The target is shikimate kinase from Xanthomonadaceae, possibly a single domain of it.

Target sequence: MAESIVVYGPMASGKSLNAEAICQAYGLKRVVELDERLQRKGEDWQLSQNDVVMLTNDQALAERTAQRMRVKTVAITEARLRVGAAWRALR

Starting minibinder: SNSIDLSPRSLARLFQRLGDEIAGQVKSPLEAYRLLRRRIRRHFRRLGASRSQIRRALRELYKRFASGSGLTDADREEIRRIARND

Here is the predicted structure of the unmutated complex.
Amino acid sequence: MAESIVVYGPMASGKSLNAEAICQAYGLKRVVELDERLQRKGEDWQLSQNDVVMLTNDQALAERTAQRMRVKTVAITEARLRVGAAWRALR
Amino acid sequence: SNSIDLSPRSLARLFQRLGDEIAGQVKSPLEAYRLLRRRIRRHFRRLGASRSQIRRALRELYKRFASGSGLTDADREEIRRIARND
Repeated sequence: MAESIVVYGPMASGKSLNAEAICQAYGLKRVVELDERLQRKGEDWQLSQNDVVMLTNDQALAERTAQRMRVKTVAITEARLRVGAAWRALR
Repeated sequence: SNSIDLSPRSLARLFQRLGDEIAGQVKSPLEAYRLLRRRIRRHFRRLGASRSQIRRALRELYKRFASGSGLTDADREEIRRIARND
């Protein structure tokens, strides 16, 4: 079980396309799209603290979420470097 | 009025899908923004959306795009200039 991260970057930067590769690079298991989820009480926070790559286009939301969950934010450019050769961006 | 869904959640899902479709075609956030604008207009025109509805979707795109990291100051200024006419 590994600590979740919040990955942020602009739309079409490849966050969702590469979500599984990011999971593998960080040893995480699931993806949560923060920009799509419905507002939910309490339970979303518990599910998001471990083993999750959370994705958002909104850096401020990423920072607020990471602070609340006591996890780190990761810029998409950093995630791309960590993923390395597995990254899918230009075909 | 019509039933075109412009809720933030529905727009976020649309933006994500279109973003994934073009992620391999663009070399910069500015190119992504320009291409997303065209794809969103085409999408809603095919659904019969009004000009006002398309403008609302484009304003939501701008809001979500402008908060992202990785934009140069020049990119931010150009994106702001493009969106000003919405």

All structures and binding effects here are computed estimates that only experiments could confirm.

Q: The starting design is the first baseline, and its Q25 has no steady contact with the target. What does Q to E at position 25 do?

A: Predicted binding is about the same, so the baseline stays. E25 forms a salt bridge with target R91, but binder Q16 stops packing against target E33. A new charge pair does not guarantee a net gain.

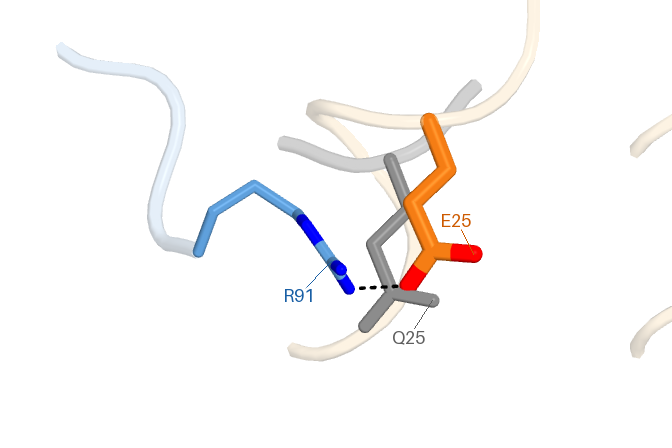
Q to E at position 25 near target R91, with the old side chain gray, the new one orange and target residues blue. Each close-up shows one of several predicted models, with close polar atoms joined by dashes; the discussion ignores those that don't recur across predictions.

Q: Binder F65, in helix 3, rests against target M11. How does F to L at position 65 fare?

A: The change is predicted to diminish binding and is dropped. The variant cannot be placed reliably on the target, but a flat ring may suit methionine better than a branched side chain does.

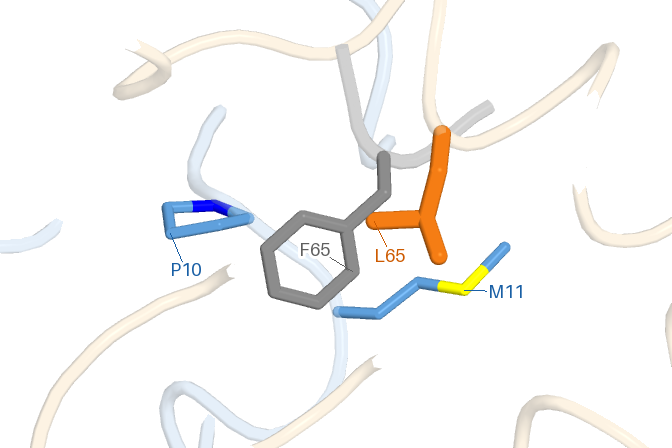
F to L at position 65, with target P10 and M11.

Q: The binder's loop residue G68 makes a backbone hydrogen bond with target N57. What about G to A at position 68?

A: This is expected to hurt, and the glycine stays. The modelled complex is uncertain; the loop may need a backbone shape that glycine adopts more easily.

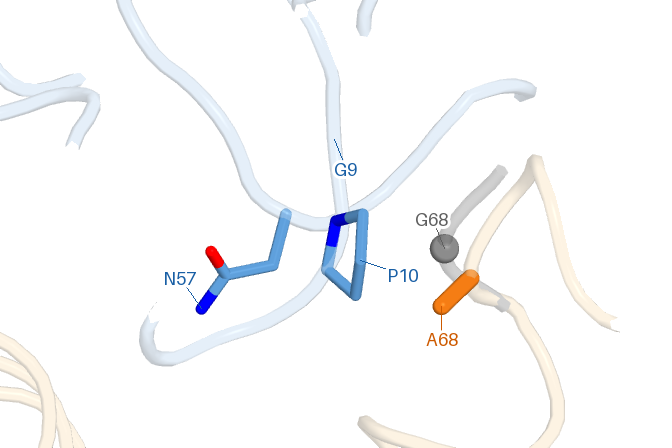
G to A at position 68, with target G9, P10 and N57.

Q: Binder S67, in helix 3, touches target D58 and shares a backbone hydrogen bond with target Q59. What follows from S to Y at position 67?

A: The variant is predicted to bind worse and is set aside. No dependable arrangement emerges, though a bulky, neutral ring plausibly fits poorly beside the aspartate.

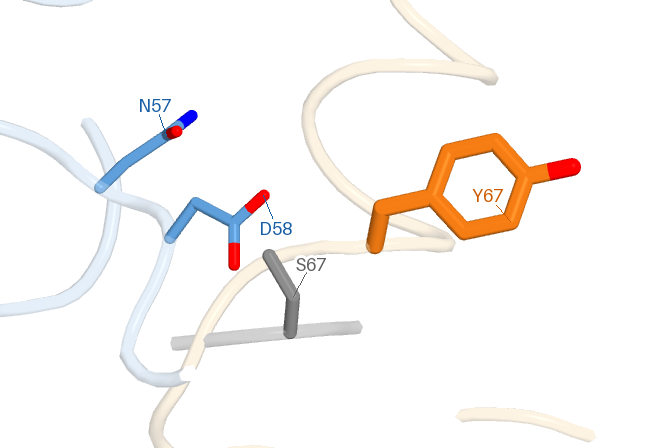
S to Y at position 67, with target N57 and D58.

Q: Binder A12 touches target D35, binder Q25 has no steady partner, and binder L36 meets target M11. What if a step combines A to P at position 12, Q to A at 25 and L to Q at 36?

A: Together they are expected to hurt greatly, and none is kept. The binder's placement is unclear. Proline could distort helix 1 and glutamine removes a hydrophobic contact, but these effects cannot be separated.

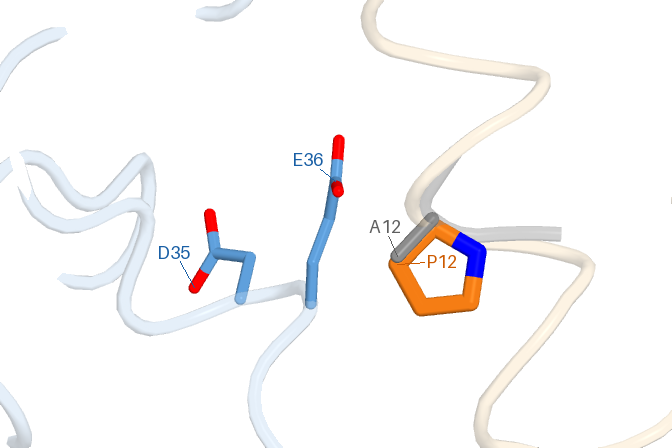
A to P at position 12, overlaid on the baseline's pose, with target D35 and E36.

Q: Binder F15, R64 and F65 all lie against target M11. What comes of F to L at position 15, R to K at 64 and F to Y at 65?

A: The set is predicted to diminish binding sharply and is discarded. No trustworthy complex results. Each change is conservative, yet together they may spoil the fit around the methionine.

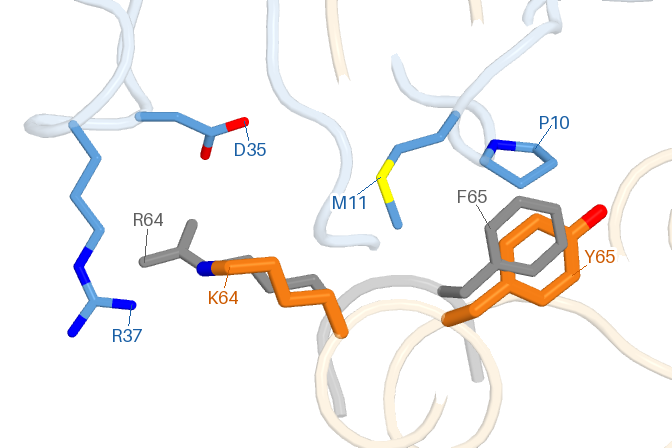
F to Y at position 65 and R to K at 64, with target P10, M11, D35 and R37.

Q: Binder F15, L36 and F65 reach target M11 from different helices. How about F to Y at position 15, L to T at 36 and F to S at 65?

A: This variant is predicted to bind much worse, so the baseline holds. Its contacts are unresolved, but smaller, polar side chains at 36 and 65 would probably leave M11 poorly covered.

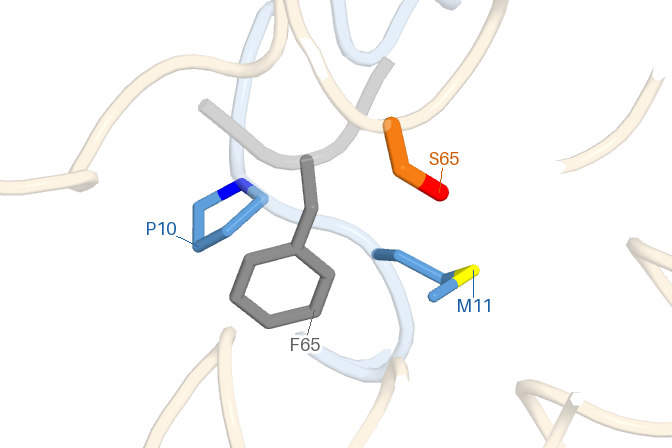
F to S at position 65, with target P10 and M11.

Q: In helix 1, binder A12 touches target D35 and binder I22 touches target A12. Binder D20 sits against target S16 and L17, hydrogen bonding to the L17 backbone. What do A to V at position 12, D to E at 20 and I to A at 22 do?

A: They are expected to hurt badly and are rejected. The model finds no convincing fit. Glutamate might overreach the backbone hydrogen bond, though either other change could be responsible.

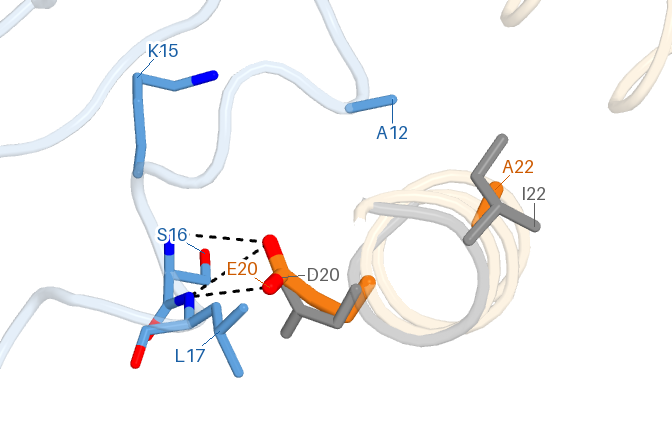
D to E at position 20 and I to A at 22, with target A12, K15, S16 and L17.

Q: Binder D20 hydrogen bonds to target L17, binder L36 touches target M11, and binder G68 bonds to target N57. What happens with D to Y at position 20, L to M at 36 and G to N at 68?

A: The step is predicted to diminish binding greatly and is not carried forward. The docking is too uncertain to read; disturbing several separate attachment points may be too much.

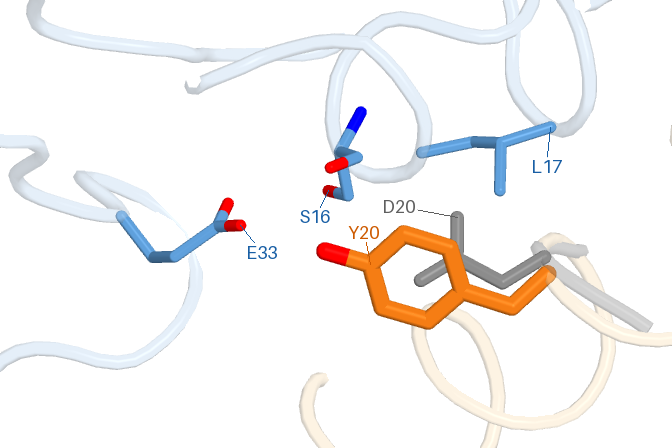
D to Y at position 20, overlaid on the baseline's pose, with target S16, L17 and E33.

Q: Binder R9 touches target L38 and hydrogen bonds to the target E36 backbone, while binder F15 meets target M11 and binder S67 meets target D58 and Q59. What about R to E at position 9, F to Q at 15 and S to D at 67?

A: Predicted binding hardly moves, and the baseline remains. E9 lies against target R37, Q15 only grazes M11, and D67 has no lasting partner. Binder R13 loses its salt bridge to target E36, while binder A12 and Q16 now reach L38 and binder P29 reaches target P10. These gains may offset the losses.

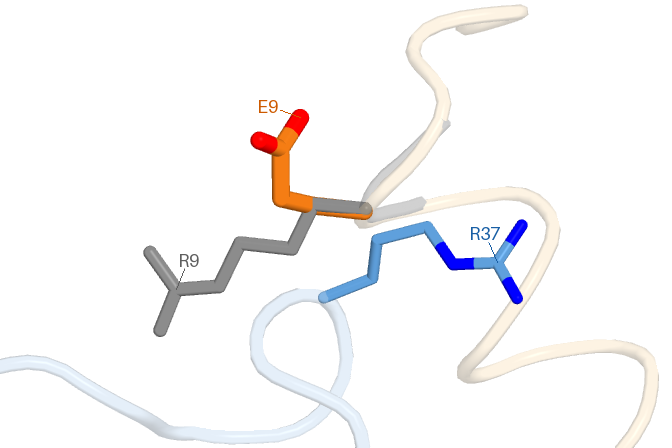
R to E at position 9, with the old binder overlaid on the new pose, beside target R37.

Q: Binder A23, in helix 1, sits against target A12. What does A to W at position 23 bring?

A: It is expected to hurt, so alanine is retained. The variant has no well-defined position on the target, perhaps because tryptophan needs more room than this spot offers.

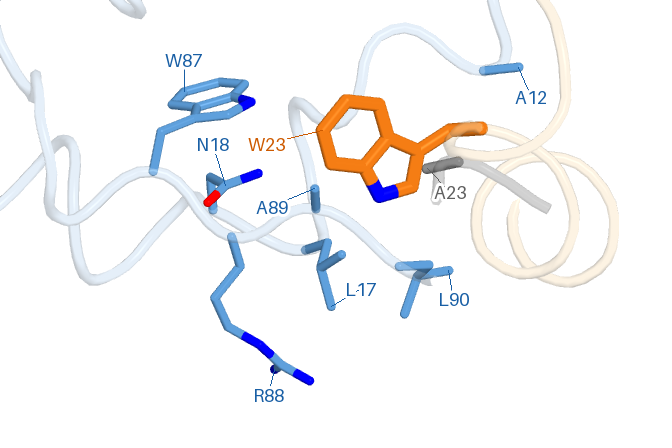
A to W at position 23, with nearby target residues including A12, L17 and W87.

Q: Binder D20 bonds to target L17, binder L61 touches target M11, and binder G68 bonds to target N57. How do D to G at position 20, L to A at 61 and G to A at 68 fare?

A: The design is predicted to bind far worse and is dropped. Its contacts cannot be assigned reliably. The change at 68 was already unfavorable alone, and trimming the other side chains probably adds to the cost.

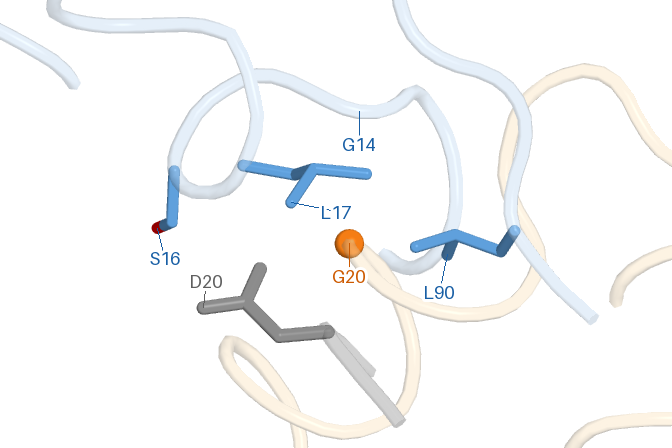
D to G at position 20, with target G14, S16, L17 and L90.

Q: Binder S67 lies against target D58, with a backbone hydrogen bond to target Q59. What does S to K at position 67 do?

A: It is predicted to boost binding greatly and becomes the baseline. K67 still touches D58 and now forms a salt bridge with it. The positive charge is the likely reason, as neither tyrosine nor, in a combined step, aspartate brought a gain here.

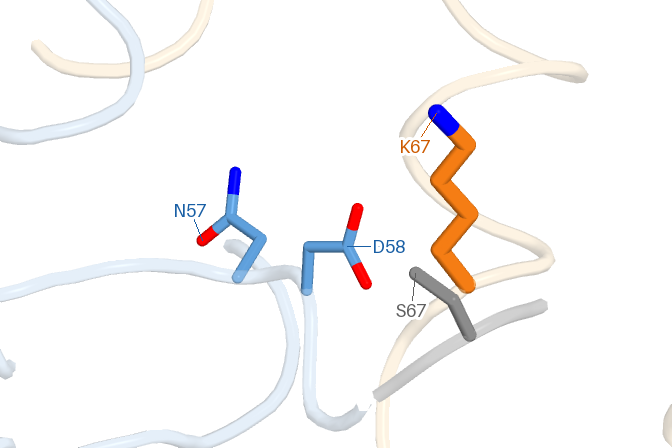
S to K at position 67, with target N57 and D58.

Q: In this baseline, binder R9 only brushes target E36, and binder K63 has no steady partner. Binder Q16 touches target S16 and E33 and hydrogen bonds to E36. What about R to Y at position 9, Q to R at 16 and K to R at 63?

A: The combination is expected to help, and all of it enters the baseline. Y9 rests on target L38, and R63 stays unpaired. R16 keeps touching S16 and forms salt bridges with E33 and E36, while binder R13 loses its own bridge to E36. Arginine plausibly suits this acidic patch, but its share of the gain is not isolated.

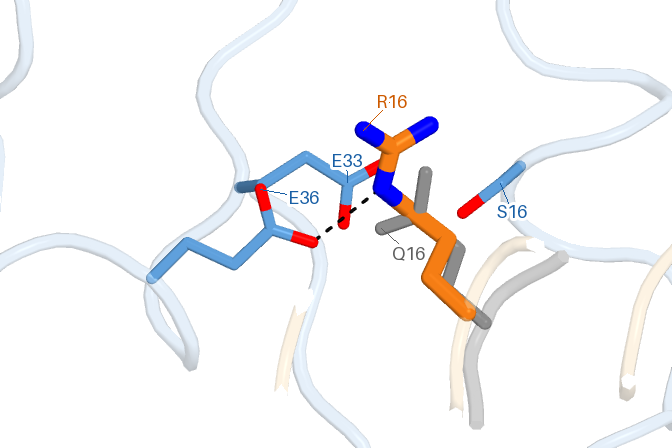
Q to R at position 16, with target S16, E33 and E36.

Q: Binder Y9 touches target L38, binder S10 has no steady contact, and binder F65 meets target M11. What follows from Y to R at position 9, S to A at 10 and F to H at 65?

A: Predicted binding is essentially unchanged, and the baseline stands. R9 hydrogen bonds to the target E36 backbone, A10 remains unpaired, and H65 still lies against M11. Tyrosine thus seems dispensable at 9, and histidine's flat ring may stand in for phenylalanine.

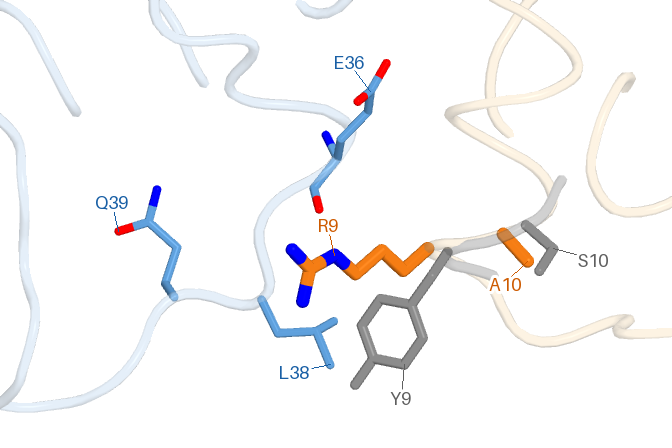
Y to R at position 9 and S to A at 10, with target E36, L38 and Q39.

Q: Binder R16 touches target S16 and forms salt bridges with target E33 and E36. What does R to F at position 16 do?

A: It is predicted to diminish binding severely, so arginine stays. No reliable complex is found. Phenylalanine can offer the glutamates neither a positive charge nor the hydrogen bonding of glutamine, which likely explains the loss.

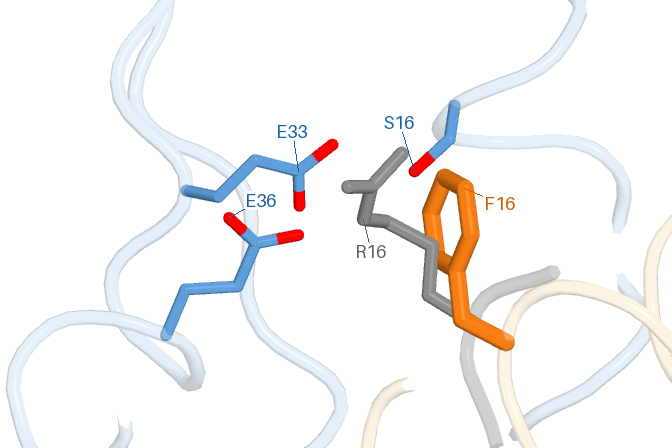
R to F at position 16, with target S16, E33 and E36.

The best design carries S to K at position 67, R to Y at 9, Q to R at 16 and K to R at 63. It is predicted to bind far better than the start, with a confidently modelled interface.

Final sequence: SNSIDLSPYSLARLFRRLGDEIAGQVKSPLEAYRLLRRRIRRHFRRLGASRSQIRRALRELYRRFAKGSGLTDADREEIRRIARND

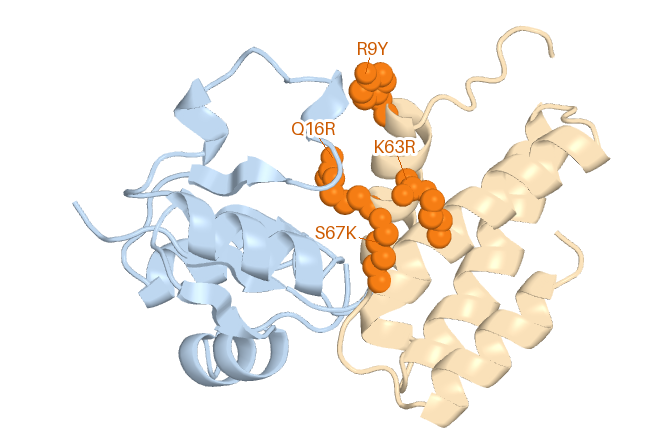
The final complex, with the target pale blue, the binder pale orange and side chains that differ from the start as orange spheres.

For this target, the predictions favor positive side chains facing acidic patches: lysine at binder position 67 for target D58, and arginine at 16 for target E33 and E36. They also favor a largely hydrophobic enclosure for target M11, formed by binder F15, L36, L61, R64 and F65. A flat ring appears preferable at 65, while 9 and 15 show some tolerance in combined steps.

The predictions support keeping a small residue at binder position 23, glycine at 68 and, on evidence from combined steps only, aspartate at 20 for the target L17 backbone. They argue against phenylalanine at 16, tryptophan at 23, tyrosine at 67 and altering several neighbors of target M11 at once.